Target, the epimerase family protein SA0724 (possibly one domain of it): MLIRTGIVQSPRGGTLRLLRPLFTAGLGGRIGDGRQWLSWIGLDDLVDVYHRALWDATLTGPVNAVAPEPVRNTDYTRTLARVLHRPAVFPVPRAAPALLLGRQGARELAAANQRVLPERLRAVGHTFRMPELEETLRHLLGRTRAPLS

Starting minibinder, 93 residues: LEEELIKYSDEVQKNPYGSVMMAAIAAKVIQSYEENPMSEEEIMELILEEFKKVLKAKTLEEKKEYVKSLNLKPEVEKELIERYEEAGKEVNN

Predicted starting complex, target first:
Amino acid sequence: MLIRTGIVQSPRGGTLRLLRPLFTAGLGGRIGDGRQWLSWIGLDDLVDVYHRALWDATLTGPVNAVAPEPVRNTDYTRTLARVLHRPAVFPVPRAAPALLLGRQGARELAAANQRVLPERLRAVGHTFRMPELEETLRHLLGRTRAPLS
Amino acid sequence: LEEELIKYSDEVQKNPYGSVMMAAIAAKVIQSYEENPMSEEEIMELILEEFKKVLKAKTLEEKKEYVKSLNLKPEVEKELIERYEEAGKEVNN
């Protein structure tokens, strides 16, 4: 396979469909020690990668379709909590980390708990629309930045 | 529905065992979603149901029995029981 996809962030499915109600209810939290890596990509940037693969002959070999800054679970948890304005202080049991990431993690095992970088995309000068997680989540969840106080 | 969720969440957070109570509900909801994906609204309704159940378990032993009734994976259940036992030591101290 030419394209290795990270954990896709999507407005209508995947992990966010579960996490939004959990975080709204105050049930959000890091998994175990929160050190697991999440090599993620927003849906819009994923589409751009597939589009580039159609025309850029210099893009060869295995391509990591991931945003340039992977995050740890604790950073993901904090960021999502901030976007939703909800607390995320109660750790989820350590034995359940596959469940929280599980549907995407099981399908995309190579990207789960690995710090994956988009090195071939960088080499060809690819520009991500939303390289940062918070911007991606705010876009996907329909939220604009507001004063934090 | 969202306002009701926040109300119950606040009540659980006031409980001395609130951290473990929240973790148990989160584990149940995650497992239930994995077994049978559901809509966001159905997830919220499940969370409300579990909030109500967890608040009925008054004693430490009743709280442990709540966890056992959830049919969680053995390693998840064991961790939650251990966290309840550790919290019980702090409550009694």

The site on the target comprised a helical stretch from Arg17 to Ala25, the adjoining Gly26 and Leu27, and a loop running through Phe90, Pro91 and Pro93 toward Leu99. It was largely nonpolar, with several arginines. Nothing was measured in a lab: all structures and effects here were computed predictions.

## Design 1: positions 22 and 73

The substitutions were p.Met22Lys and p.Lys73Leu. In helix 2, Met22 lay against target Gly26, Leu27 and Phe90, while the loop residue Lys73 had no stable partner. Together they were predicted to be neutral. Lys22 still met target Leu27 and Phe90, probably through its hydrocarbon stem, and Leu73 reached target Leu99.

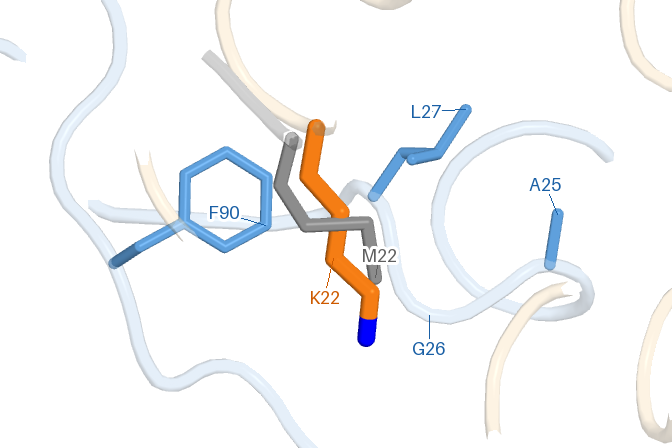
p.Met22Lys near target Leu27 and Phe90, with the old side chain gray, the new one orange and target residues blue. These views use one predicted model apiece and draw its polar contacts as dashes; some don't hold up in repeat predictions, and the text doesn't count them.

## Design 2: position 30

p.Ile30Val shortened a helix 2 side chain that rested on target Leu22. Predicted binding was essentially unchanged. Val30 touched target Leu99 instead, so one greasy contact may have replaced another.

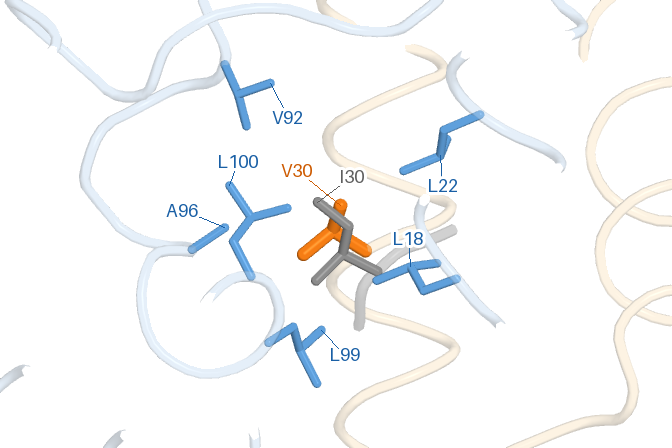
p.Ile30Val with target Leu18, Leu22 and Leu99.

## Design 3: position 40

Glu40, in helix 3, formed a salt bridge with target Arg20 and touched Pro21. Its replacement, p.Glu40Met, came out level with the parent. Methionine lay along target Arg12, Arg17, Arg20 and Pro21, and this packing perhaps offset the lost charge pair.

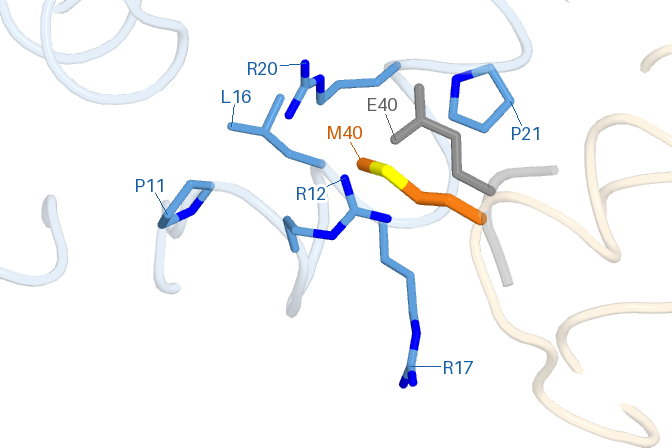
p.Glu40Met among target Arg12, Arg17, Arg20 and Pro21.

## Design 4: positions 30 and 40

p.Ile30Phe and p.Glu40Asp altered the residues facing target Leu22 and target Arg20 and Pro21, respectively. This design came out behind in the prediction. Phe30 touched target Leu18 and Leu22, while Asp40 kept the salt bridge but lost Pro21. Binder Gln13 also left target Phe90. Either the bulky ring or the shorter acid could have disturbed the fit.

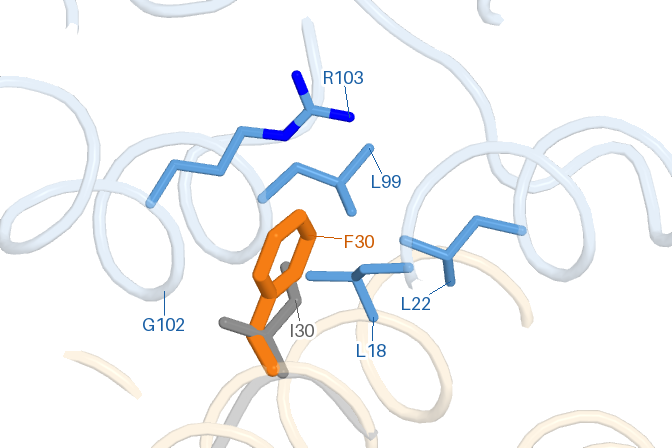
p.Ile30Phe near target Leu18 and Leu22, with the old binder laid onto the new pose.

## Design 5: position 73

p.Lys73Tyr put a ring on the loop where lysine had made no lasting contact. The prediction hardly moved. Tyr73 reached target Pro97 while binder Glu34 lost target Leu99, possibly an even trade.

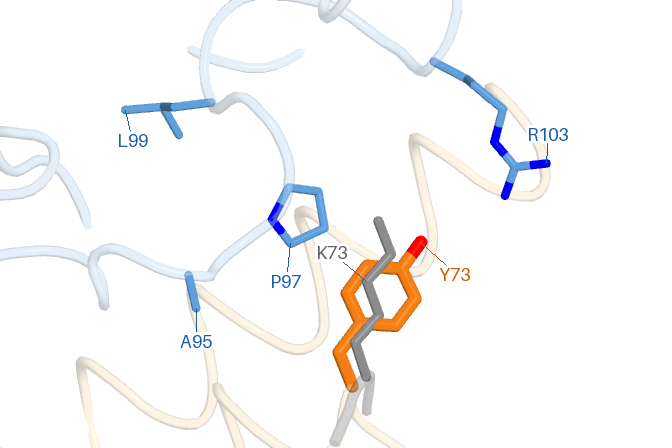
p.Lys73Tyr near target Pro97 and Leu99.

## Design 6: positions 40 and 47

p.Glu40Trp came with p.Ile47Tyr, both in helix 3. Glu40 had paired with target Arg20, and Ile47 had nestled among target Pro21, Leu22, Ala25 and Leu27. Predicted binding was far weaker. The model could not place this binder reliably, so its contacts were unknown. Crowding of the snug site around position 47 was plausible, but neither substitution was tested alone.

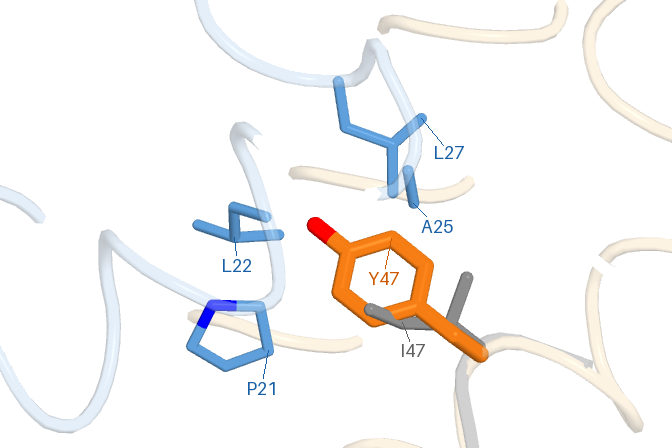
p.Ile47Tyr by target Pro21, Leu22, Ala25 and Leu27, with the variant laid onto the earlier design's pose.

## Design 7: positions 6 and 51

p.Ile6Lys replaced a helix 1 contact with target Arg86, and p.Phe51Leu a helix 3 contact with target Ala25 and Leu27. The pair was predicted to be neutral. Lys6 brought a positive charge near target Arg86, and Leu51 had no consistent partner. Both looked unfavorable, so the contacts did not explain the tolerance.

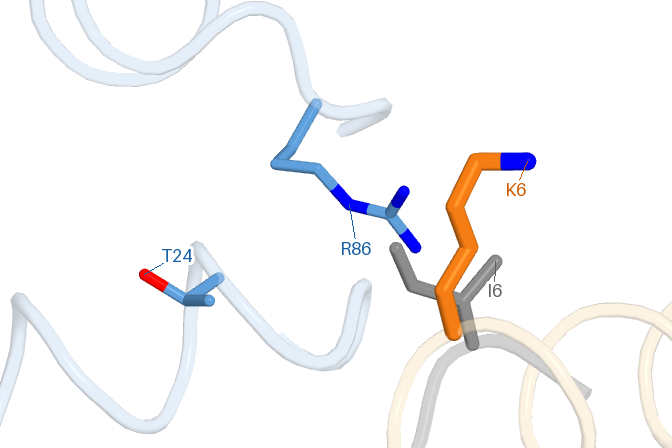
p.Ile6Lys beside target Thr24 and Arg86.

## Design 8: position 19

Ser19, in helix 2, touched target Phe90 before p.Ser19Glu. The design tied with the parent in the prediction. Glu19 kept that contact, presumably with its charge toward solvent.

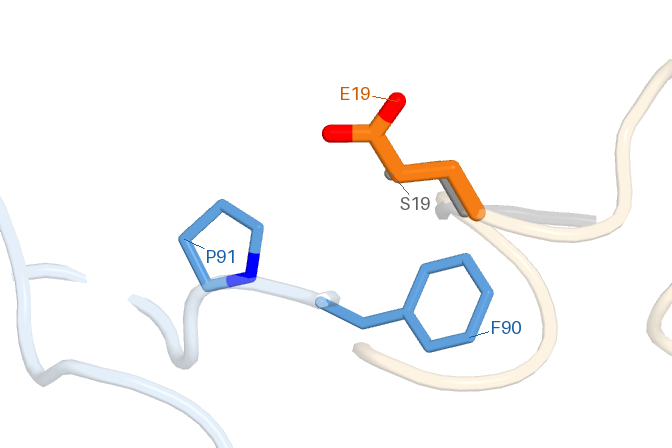
p.Ser19Glu next to target Phe90 and Pro91.

## Design 9: position 37

p.Pro37Glu changed a loop residue that only grazed target Arg103. Predicted binding stayed about the same. Glu37 merely brushed target Arg17, apparently too loosely for the opposite charges to help. Binder Tyr33 gained a hydrogen bond to the backbone of target Gly14, without evident benefit.

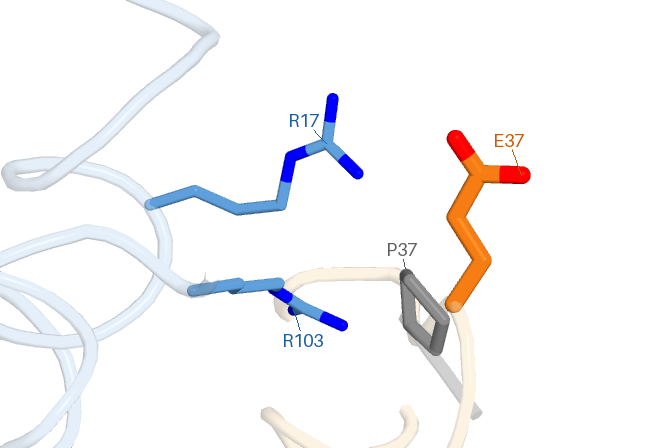
p.Pro37Glu with target Arg17 and Arg103.

## Design 10: position 40

p.Glu40Gln removed the charge that paired with target Arg20. It was predicted to be neutral. Gln40 hydrogen-bonded to the backbone of target Leu16 and leaned on Arg17 and Pro21. As with methionine, a long uncharged side chain seemed able to stand in for the salt bridge.

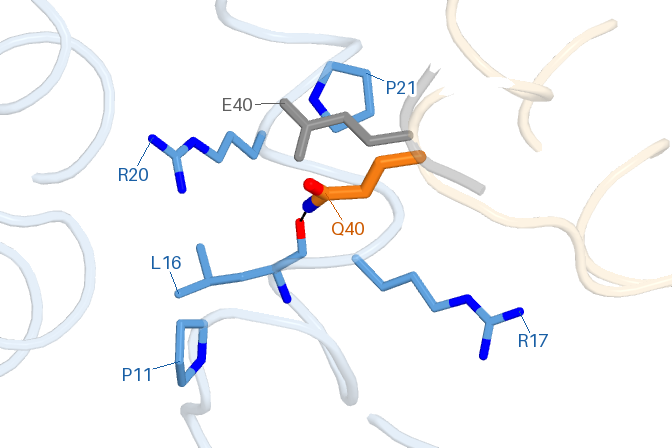
p.Glu40Gln among target Leu16, Arg17, Arg20 and Pro21.

## Design 11: positions 44 and 76

p.Met44Lys changed a helix 3 residue resting on target Pro21, and p.Val76Ala a helix 5 residue against target Pro93 and Ala95. The design was predicted to bind more tightly and became the parent. Both new residues kept those partners. Binder Tyr33 bonded to the backbone of target Gly14, and binder Ile6 lost target Arg86. Lysine may have suited a partly exposed position, or alanine allowed a closer approach, but the contacts did not settle the cause.

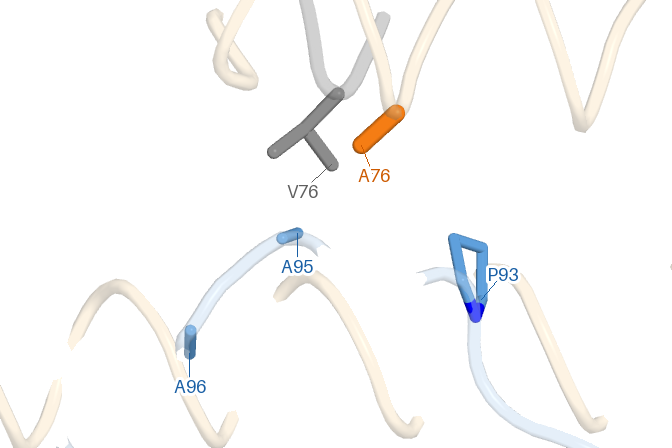
p.Val76Ala facing target Pro93 and Ala95.

## Design 12: positions 47 and 83

p.Ile47Leu and p.Arg83Lys were both chemically conservative. Ile47 had contacted target Pro21, Leu22, Ala25 and Leu27, while Arg83, in helix 5, hydrogen-bonded to the backbone of target Pro91. The design came out far behind in the prediction. Leu47 lost target Leu27, Lys83 found no stable partner, and binder Ile25 and Val29 left target Leu27 and Leu22, respectively. Isoleucine's branching, arginine's reach, or both probably mattered.

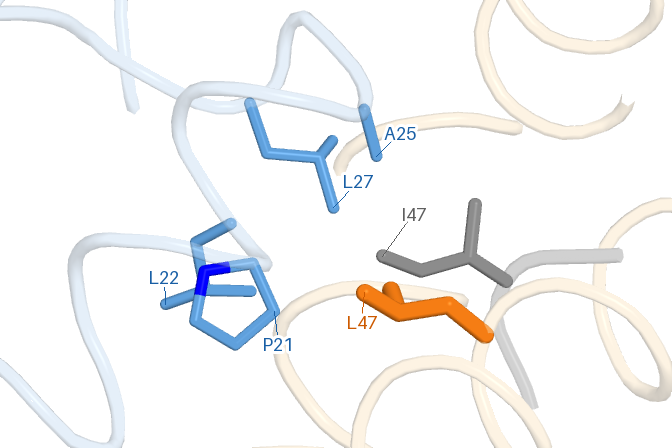
p.Ile47Leu among target Pro21, Leu22, Ala25 and Leu27.

## Design 13: positions 76 and 83

p.Ala76Val restored valine opposite target Pro93 and Ala95, and p.Arg83Leu removed the hydrogen bond donor for the target Pro91 backbone. This design was predicted to bind much more weakly. The binder shifted: Leu83 lay on target Pro93, Val76 only skimmed target Leu99, and binder Gln13, Ser19 and Met22 all lost target Phe90. Leucine's side chain cannot hydrogen-bond, so the target loop may have lost an anchor.

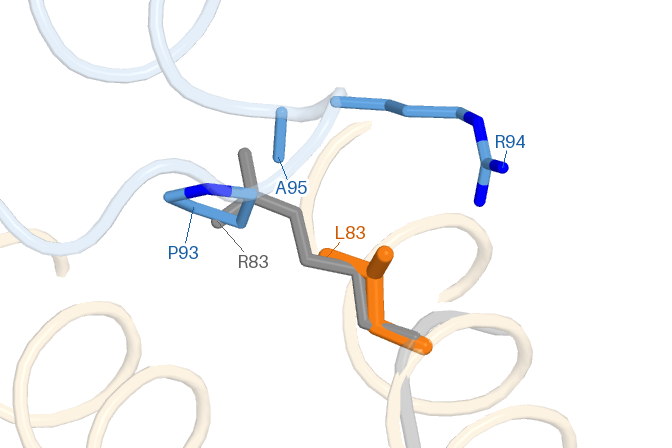
p.Arg83Leu near target Pro93, Arg94 and Ala95, with the old binder laid onto the new pose.

## Design 14: positions 27 and 76

p.Ala27Thr, at a helix 2 position just brushing target Val92 and Pro93, accompanied p.Ala76Val, opposite target Pro93 and Ala95. Predicted binding matched the parent's. Thr27 remained marginal, and Val76 kept alanine's partners. Unless threonine masked a cost, valine was acceptable here, which pointed to losing Arg83 as the problem in design 13 and to Lys44 as the likelier help in design 11.

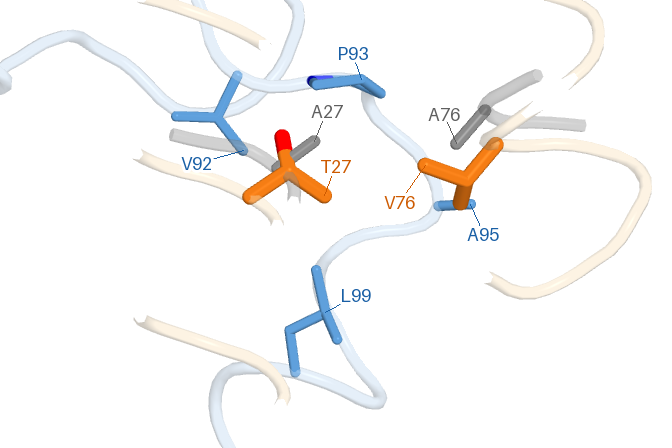
p.Ala76Val and p.Ala27Thr around target Val92, Pro93 and Ala95.

## Design 15: position 63

p.Lys63Arg changed a helix 4 residue with no regular target contact. It was predicted to be neutral. Arginine found no partner either, as expected for a like-charged swap away from the site.

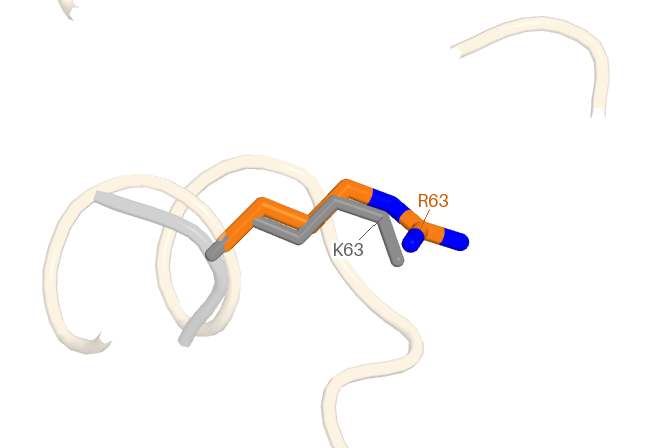
p.Lys63Arg, with no target residue close enough to draw.

## Design 16: position 23

Ala23, in helix 2, lightly touched target Pro91 and Pro93 before p.Ala23Pro. The design came out ahead in the prediction and became the parent. Pro23 settled against target Phe90. Proline often strains helices, but its ring packs well on aromatics, which likely helped here. The gain came despite lost hydrogen bonds from binder Tyr33 to target Gly14 and from the binder Met38 backbone to target Arg17.

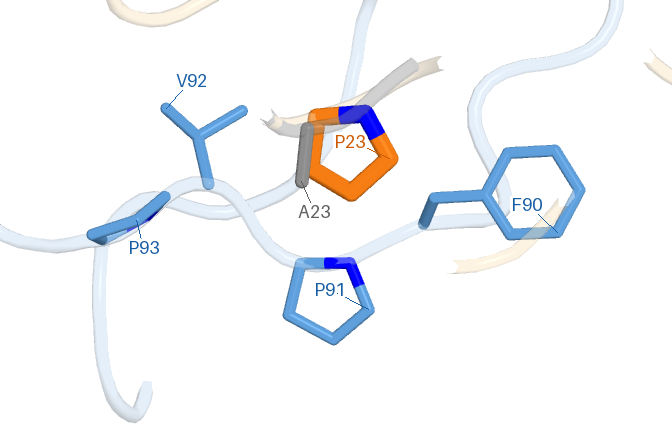
p.Ala23Pro beside target Phe90, Pro91 and Pro93.

## What the predictions favored

The best design overall was design 16: LEEELIKYSDEVQKNPYGSVMMPAIAAKVIQSYEENPMSEEEIKELILEEFKKVLKAKTLEEKKEYVKSLNLKPEAEKELIERYEEAGKEVNN

It carried p.Ala23Pro, p.Met44Lys and p.Val76Ala. Its interface was modelled with confidence, and its predicted binding was far stronger than the starting design's.

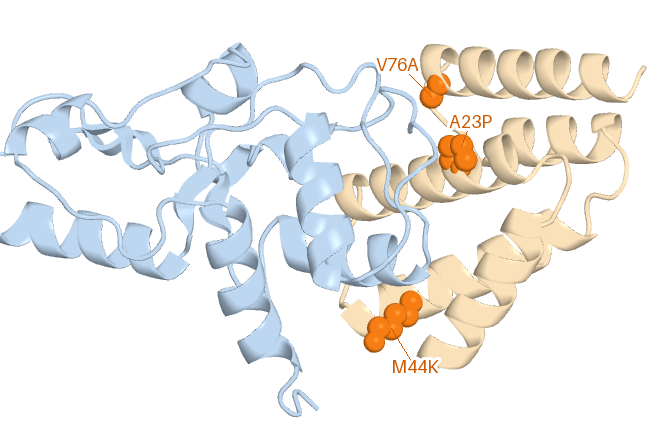
The final complex, with the target pale blue, the binder pale orange and side chains that differ from the start as orange spheres.

The predictions favored close nonpolar packing on target Pro21, Leu22, Ala25 and Leu27, centered on binder Ile47 and supported by Ile25, Val29, Ile30 and Ile43. On the target loop, they favored covering Phe90 with binder Met22 and Pro23, meeting Pro93 with alanine or valine at binder position 76, and keeping binder Arg83 to hydrogen-bond with the backbone of Pro91.

The edges were more forgiving. Binder position 40 accepted long side chains, whether glutamate, glutamine or methionine, and position 44 suited lysine. Added contacts at position 73 brought no predicted gain. The changes to avoid were replacing Ile47 or Arg83, even conservatively, and introducing large aromatics at positions 30 or 40, although each of these warnings came from paired substitutions.